The target is the ATP synthase epsilon chain from Aliarcobacter butzleri: MDTIKLSIVTPNGEIFNDDVKTVTLPGKEGEFGVLPGHSSLVSSLTVGVIVIEKVDSTEAVAINWGHVKVDEKSVDVLADGAIALTAGKDSEIAKNIEAAKELVNSVKDSNISVAAVEAKINSFA

The starting binder is a nanobody: QVQLQESGGGLVQPGGSLRLSCAASGTLSRLWAMGWYRQAPGKERELVASINVRDKLDYAESVEGRFTISRDNVKNTLYLQMNSLKPEDTAMYYCRDEIFGSWGQGTQVTVSS

A model of the two together, with the target as the first chain:
Amino acid sequence: MDTIKLSIVTPNGEIFNDDVKTVTLPGKEGEFGVLPGHSSLVSSLTVGVIVIEKVDSTEAVAINWGHVKVDEKSVDVLADGAIALTAGKDSEIAKNIEAAKELVNSVKDSNISVAAVEAKINSFA
Amino acid sequence: QVQLQESGGGLVQPGGSLRLSCAASGTLSRLWAMGWYRQAPGKERELVASINVRDKLDYAESVEGRFTISRDNVKNTLYLQMNSLKPEDTAMYYCRDEIFGSWGQGTQVTVSS
Repeated sequence: MDTIKLSIVTPNGEIFNDDVKTVTLPGKEGEFGVLPGHSSLVSSLTVGVIVIEKVDSTEAVAINWGHVKVDEKSVDVLADGAIALTAGKDSEIAKNIEAAKELVNSVKDSNISVAAVEAKINSFA
Repeated sequence: QVQLQESGGGLVQPGGSLRLSCAASGTLSRLWAMGWYRQAPGKERELVASINVRDKLDYAESVEGRFTISRDNVKNTLYLQMNSLKPEDTAMYYCRDEIFGSWGQGTQVTVSS
């Protein structure tokens, strides 16, 4: 098995739930990647973009902040706010890109470049 | 982590052509969103061409119609085909992973008679 189960939820509901090859998370001390079989950890997440790689595609979820629990077979993210960048039809994607920029811009954190996060969001536009 | 290595630069006469390559390697390397940038002596680094996750292309006005960006996800290689080269295209050319912000070390392009 070369996948790991990724779950991303917010107080308003589930944003993502699927098997993925890898996920890259915006950790408090920098981005880090999770592969199947990763050792257990719990970490805080900052404003940023969760980058999701599947076999033939990439998806992304913008978050304002959250926490993650990683086990060998699962990654469970709890985010305060989250916007899936690549879900839905083209008209929905453009709307979600703008919503993600608004979410990221609402966060005031001197340690994180909002411009850099917005540039990453634009890579999925 | 993505490692990027540019190649294909060199000396060429005005009106000539070059094809730049950028090879990507690493455990998480995929060419999902990439760009070519250039920096001439005494100038700021500027975007030349980019391709995003959805295959949308963007070109600097100064190179549009002369340069073509492309990628080969089987070879994990980004290309820049440069035609009708001008002396003002002289610069160090860099590839960049737009998702993670990694840069290559650059390849020199010199257009001179």

The site spans target strands carrying Lys21, Val51, Glu53 and Thr58, the loop around Asp56, and the chain's end, from Lys120 to Ala125. All three of the nanobody's binding loops reach it: CDR1 with Trp32, CDR2 with Asn52, Val53 and Arg54, and CDR3 with Ile99 and Phe100. Numbering is sequential along each chain, without an antibody scheme.

Every structure and outcome here is computed, and none is measured. Each mutant is built on and compared with the baseline, the best design so far.

Does Phe100Arg favour binding or disfavour it?

Prediction: Favours it. The binder's Phe100 lies against target Thr24 and Val51. Arginine trades those contacts for a salt bridge to target Glu53, which probably outweighs both them and the lost hydrogen bond from binder Ile99 to target Lys120. This mutant becomes the baseline.

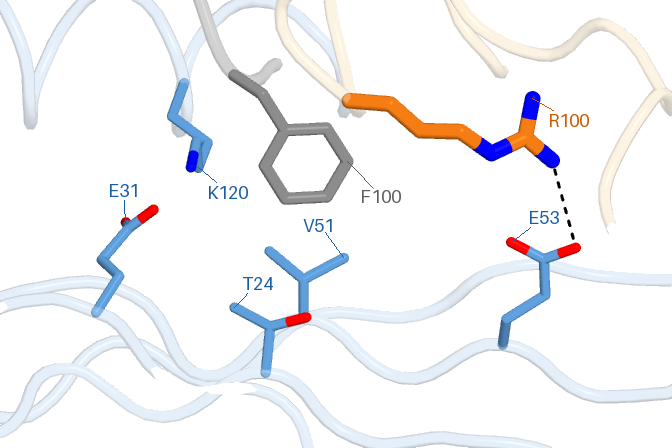
Phe100Arg near target Thr24, Val51 and Glu53, with the old side chain gray, the new one orange and target residues blue. The close-ups each come from a single predicted structure, whose polar contacts are dashed; the description keeps to bonds found in a majority of the models.

What does Arg54Phe + Ile99Val do to binding strength?

Prediction: It falls sharply. The binder's Arg54 pairs with target Asp90 and touches Ile93 and Ala125, while its Ile99 meets target Phe124. The mutant has no reliable pose. Removing the charge or shortening the hydrophobic side chain could each be responsible.

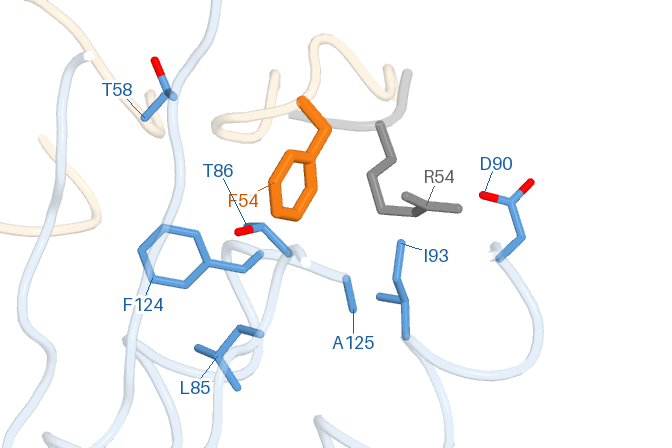
Arg54Phe near target Asp90, Ile93 and Ala125.

What's the binding outcome of Val53Pro?

Prediction: A large reduction, with no dependable placement. The binder's Val53 sits against target Thr58, Ser123 and Phe124 and makes a backbone hydrogen bond with Ser123. Proline lacks an amide hydrogen and restricts the backbone, so it may disrupt that pairing.

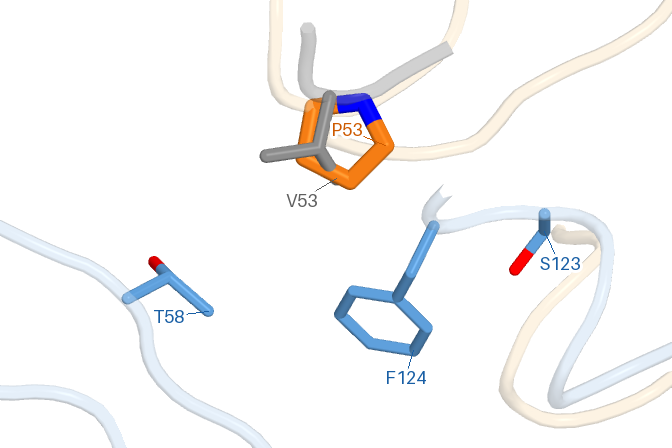
Val53Pro near target Thr58, Ser123 and Phe124.

Would ordering Asn52Thr give me a better binder?

Prediction: Yes, a better binder. Both residues touch target Ser123 and hydrogen-bond to the backbone of Ala125, and binder Val53 actually loses its side contact with Ser123. The contacts don't explain the gain, but Thr52 joins the baseline.

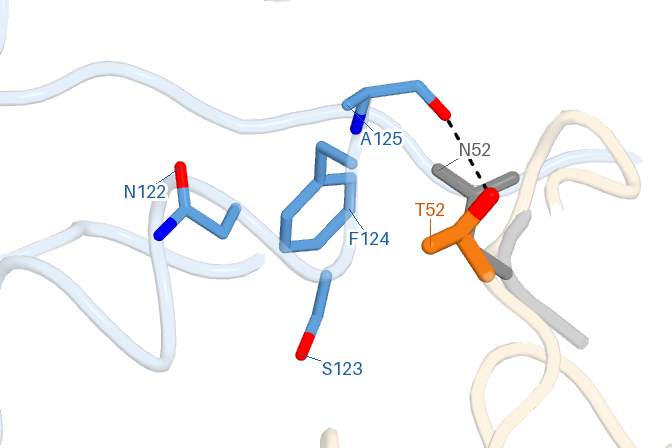
Asn52Thr near target Ser123 and Ala125.

Is complex formation favoured or disfavoured by Leu28Asp?

Prediction: Neither, it seems. Leucine in this CDR1 position only grazes target Thr22 and Glu53. Aspartate gains a salt bridge to target Lys21 but sits near the like-charged Glu53, which loses its hydrogen bond to binder Trp32. These effects may cancel, and the baseline stays.

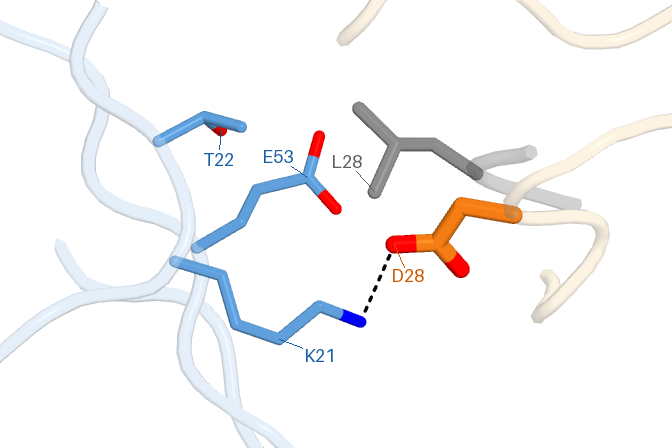
Leu28Asp near target Lys21, Thr22 and Glu53.

Does Ile99Glu favour binding or disfavour it?

Prediction: Strongly disfavours it. The binder's Ile99 rests against target Phe124, and with glutamate no convincing complex emerges. Putting a charge against that hydrophobic ring is probably costly.

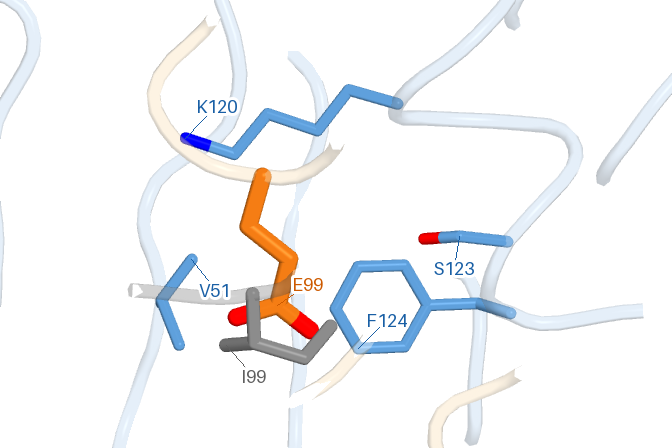
Ile99Glu near target Val51, Lys120 and Phe124.

How does Val53Tyr + Arg100Pro affect binding strength?

Prediction: It drops steeply, and the pose becomes uncertain. Tyrosine adds bulk beside target Thr58 and Phe124, while proline removes the salt bridge to target Glu53 and constrains CDR3. This mutant alone cannot separate the two effects.

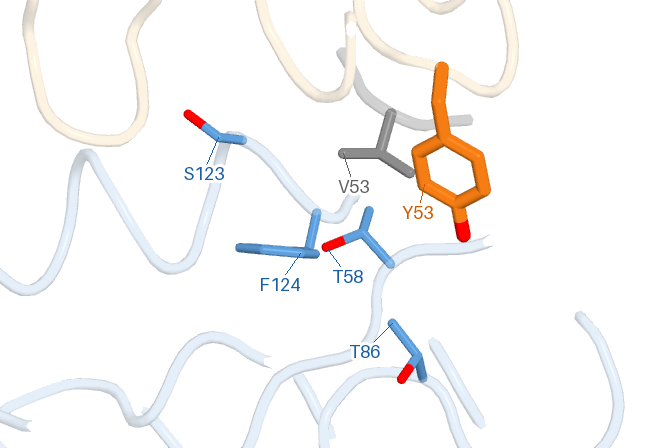
Val53Tyr, laid onto the earlier design's pose, near target Thr58, Thr86 and Phe124.

What's the binding outcome of Arg30Tyr?

Prediction: A reduction. In the baseline, the binder's Arg30 forms a salt bridge with target Asp56. Tyrosine finds no lasting partner, suggesting that this acidic loop suits a long, positive side chain.

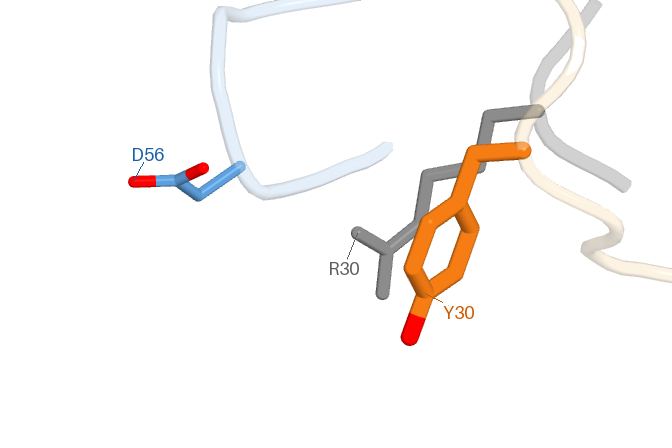
Arg30Tyr near target Asp56.

Would ordering Ala33Lys + Arg54Val give me a better binder?

Prediction: No, a much worse one, without a credible pose. Lysine may crowd the spot where binder Ala33 meets target Ser123. Valine can't replace the salt bridge from binder Arg54 to target Asp90. Either mutation could be at fault.

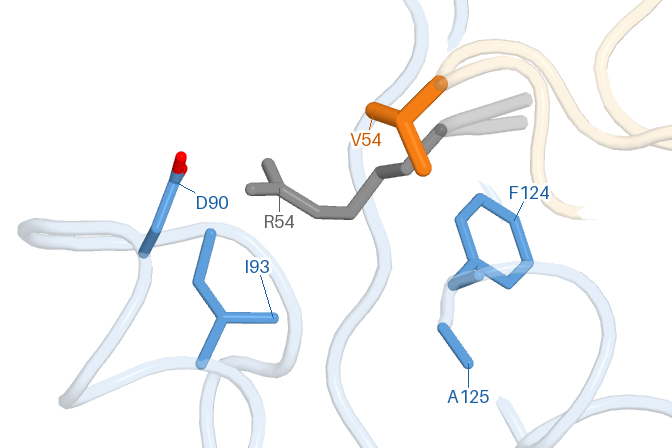
Arg54Val, laid onto the earlier design's pose, near target Asp90, Ile93 and Ala125.

Is complex formation favoured or disfavoured by Thr52Asn + Arg100Lys?

Prediction: Strongly disfavoured. The binder's Asn52 keeps the contacts with target Ser123 and Ala125, although it undoes an earlier gain. Lys100 fails to hold target Glu53, and new contacts elsewhere don't compensate. Positive charge alone seems insufficient here, perhaps because arginine reaches further and offers more hydrogen-bond donors.

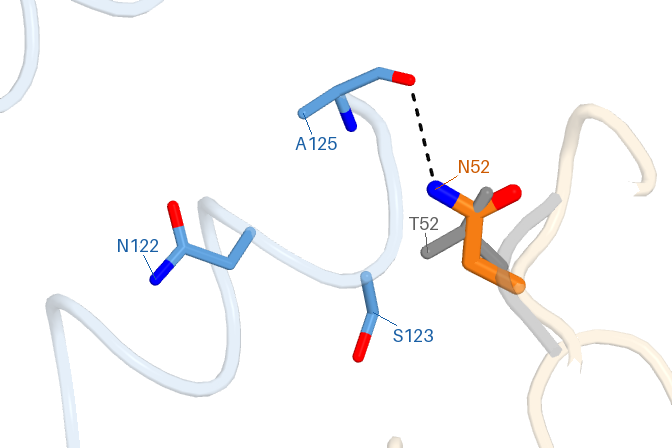
Thr52Asn near target Asn122, Ser123 and Ala125.

Does Thr52Phe favour binding or disfavour it?

Prediction: Heavily disfavours it, leaving no trustworthy pose. Threonine and asparagine both fit beside target Ser123 and hydrogen-bond to the Ala125 backbone. Phenylalanine's side chain cannot make that bond and is probably too large.

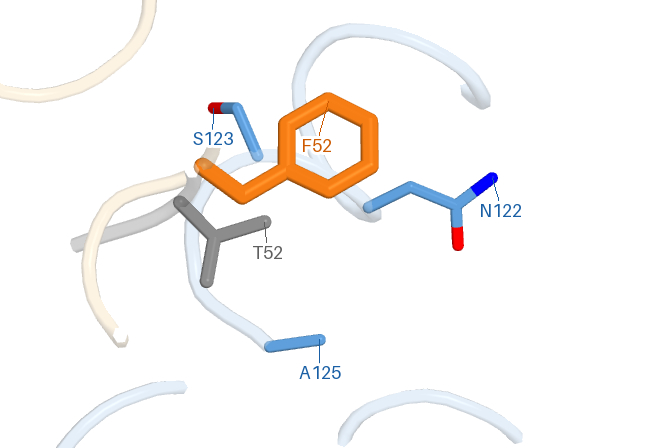
Thr52Phe near target Asn122, Ser123 and Ala125.

What is the impact of Trp32His on binding strength?

Prediction: It decreases. The binder's Trp32 hydrogen-bonds to target Glu53 and covers Asp56, Ser57 and Thr58. Histidine merely brushes Thr58, and binder Val53 loses touch with that residue. The likely problem is giving up those contacts without a firm local replacement, even though binder Ile99 gains some elsewhere.

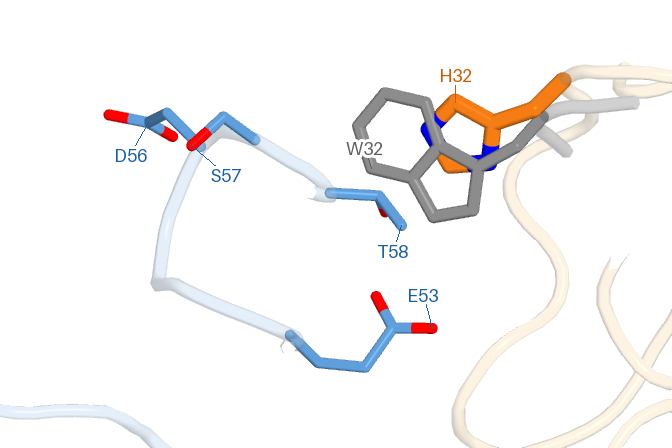
Trp32His near target Glu53, Asp56, Ser57 and Thr58.

What's the binding outcome of Val53Asp?

Prediction: A large reduction, with no well-defined complex. Aspartate puts a charge where the binder's valine nestles against target Thr58 and Phe124, and it probably pays to shed water there.

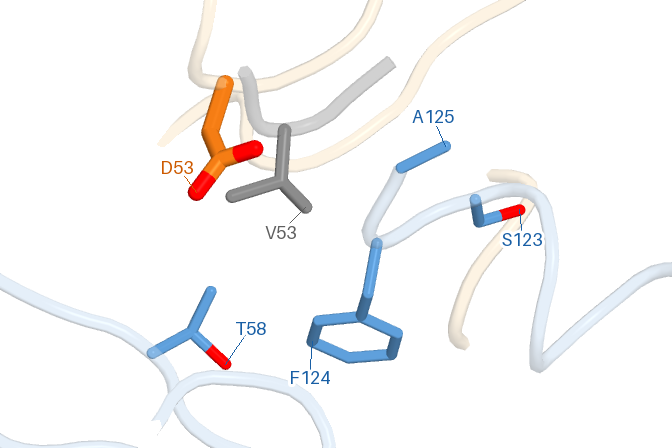
Val53Asp, laid onto the earlier design's pose, near target Thr58, Ser123 and Phe124.

Would ordering Lys56Met + Ile99Tyr give me a better binder?

Prediction: No, a worse binder. Binder position 56 only skims target Ala125 either way. Tyr99 keeps target Phe124 and adds Val51 and Lys120, but the pose shifts. Binder Arg100 gains a salt bridge to target Glu31, while binder Arg30 and Trp32 let go of target Asp56. The larger ring may be displacing the nanobody, though it isn't tested alone.

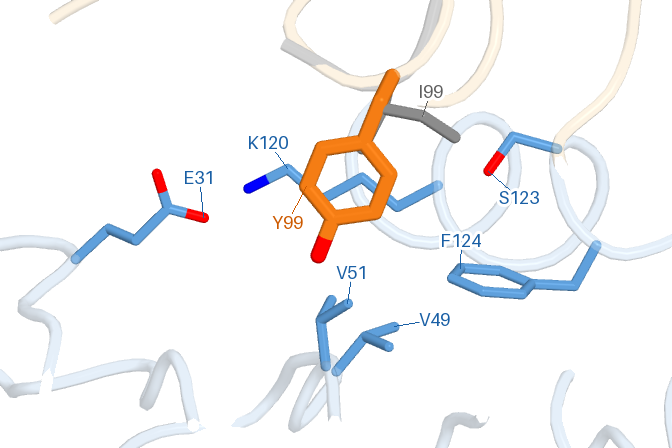
Ile99Tyr, with the old binder laid onto the new pose, near target Val51, Lys120 and Phe124.

Is complex formation favoured or disfavoured by Val53Tyr + Gly101Asp?

Prediction: Favoured. Like valine, the binder's Tyr53 touches target Phe124 and pairs with the Ser123 backbone. It also reaches Thr86 and hydrogen-bonds to the Thr58 backbone. Where glycine had no steady partner, binder Asp101 forms a salt bridge with target Lys120, despite nearby Glu31. CDR1 loses its contacts with target Asp56, and binder Trp32 moves its hydrogen bond from Glu53 to Thr58.

Both mutations enter the baseline, and either may drive the gain. Since tyrosine can fit here, Arg100Pro looks the likelier cause of the earlier collapse.

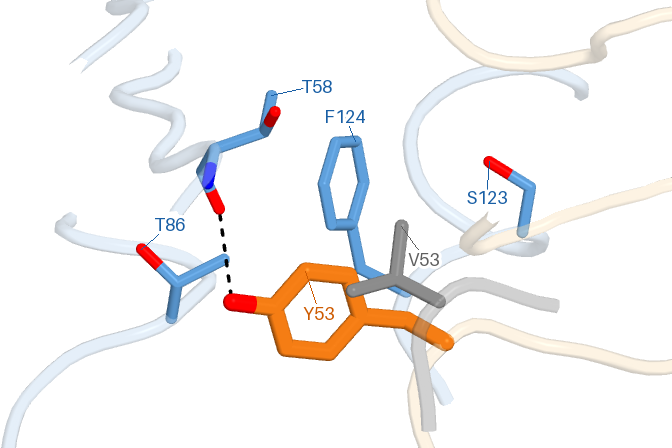
Val53Tyr near target Thr58, Thr86, Ser123 and Phe124.

Does Leu28Asp + Trp32Asp favour binding or disfavour it?

Prediction: Favours it. The binder's Asp28 keeps leucine's contact with target Glu53, despite their like charges, and adds a salt bridge to Lys21. Binder Asp32 retains tryptophan's hydrogen bond to target Thr58, while binder Arg30 takes over the contact with Ser57. A large ring at position 32 thus seems dispensable in this setting.

Leu28Asp was neutral on an earlier baseline, so the gain could come from Asp32, the pair or the changed surroundings. Both are carried forward.

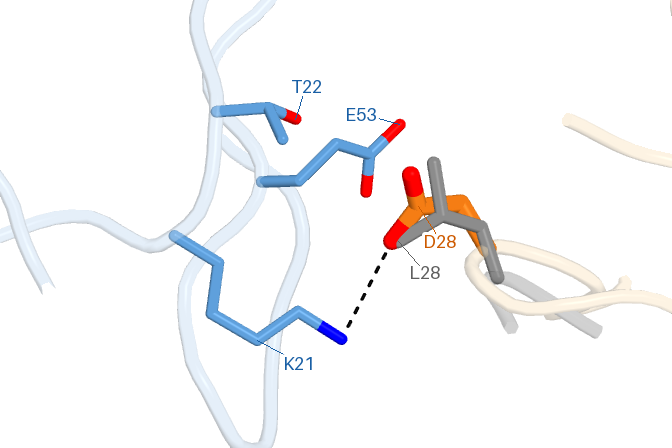
Leu28Asp near target Lys21, Thr22 and Glu53.

How does Ala33Pro + Tyr53Phe change binding strength?

Prediction: It decreases greatly. The binder's Pro33 still touches target Ser123. Phe53 keeps tyrosine's other contacts but, lacking the hydroxyl, loses the hydrogen bond to the target's Thr58 backbone. Binder Asp28 also disengages from target Lys21 and Glu53, perhaps because proline reshapes CDR1. The two effects can't be separated, and the baseline stays.

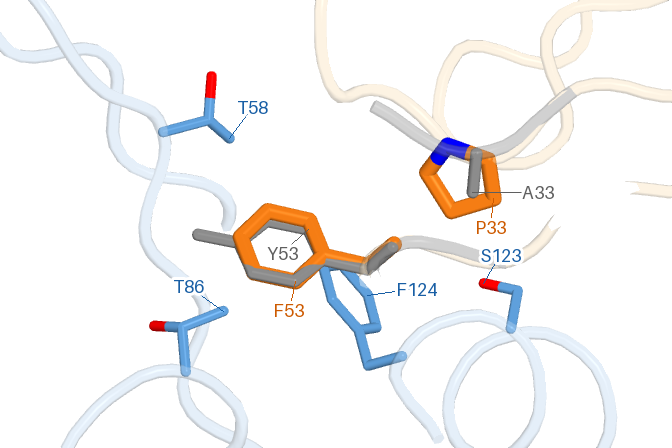
Tyr53Phe and Ala33Pro near target Thr58, Thr86, Ser123 and Phe124.

The best design carries Leu28Asp + Trp32Asp + Asn52Thr + Val53Tyr + Phe100Arg + Gly101Asp. It has a confidently modelled interface and is predicted to bind far better than the start: QVQLQESGGGLVQPGGSLRLSCAASGTDSRLDAMGWYRQAPGKERELVASITYRDKLDYAESVEGRFTISRDNVKNTLYLQMNSLKPEDTAMYYCRDEIRDSWGQGTQVTVSS

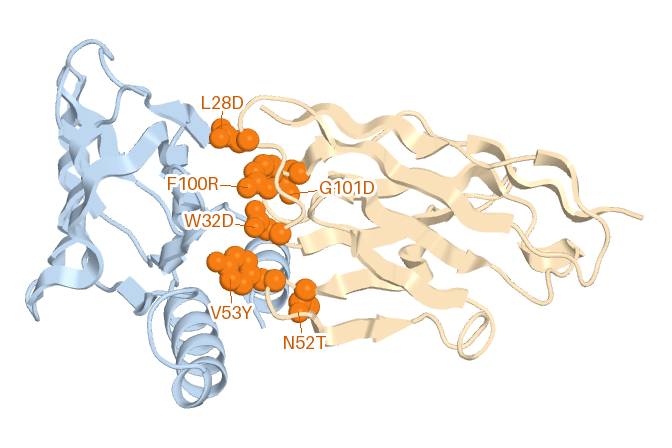
The whole final complex, with the target pale blue, the binder pale orange and side chains that differ from the start as orange spheres.

For this target, the predictions favour a CDR2 that grips the chain's end. That means a small polar threonine at binder position 52, and tyrosine at 53 to meet target Phe124 and the Thr58 backbone. Binder Arg54 is worth keeping: it ends up hydrogen-bonding to the target backbone at Leu85, Thr86 and Phe124, though it was only replaced alongside other mutations.

In CDR3, they favour hydrophobic Ile99 against target Val51 and Phe124, and arginine at 100 for target Glu53. In CDR1, they favour Arg30, which ends up at target Glu53 and the adjoining loop. The binder's Asp28, Asp32 and Asp101 complement target Lys21, Thr58 and Lys120 respectively, but each helped only as part of a pair.

The predictions argue against negative charge at binder positions 53 and 99, a bulky ring at 52 and proline at 53. With less certainty, they also discourage lysine or proline at 33 and 100.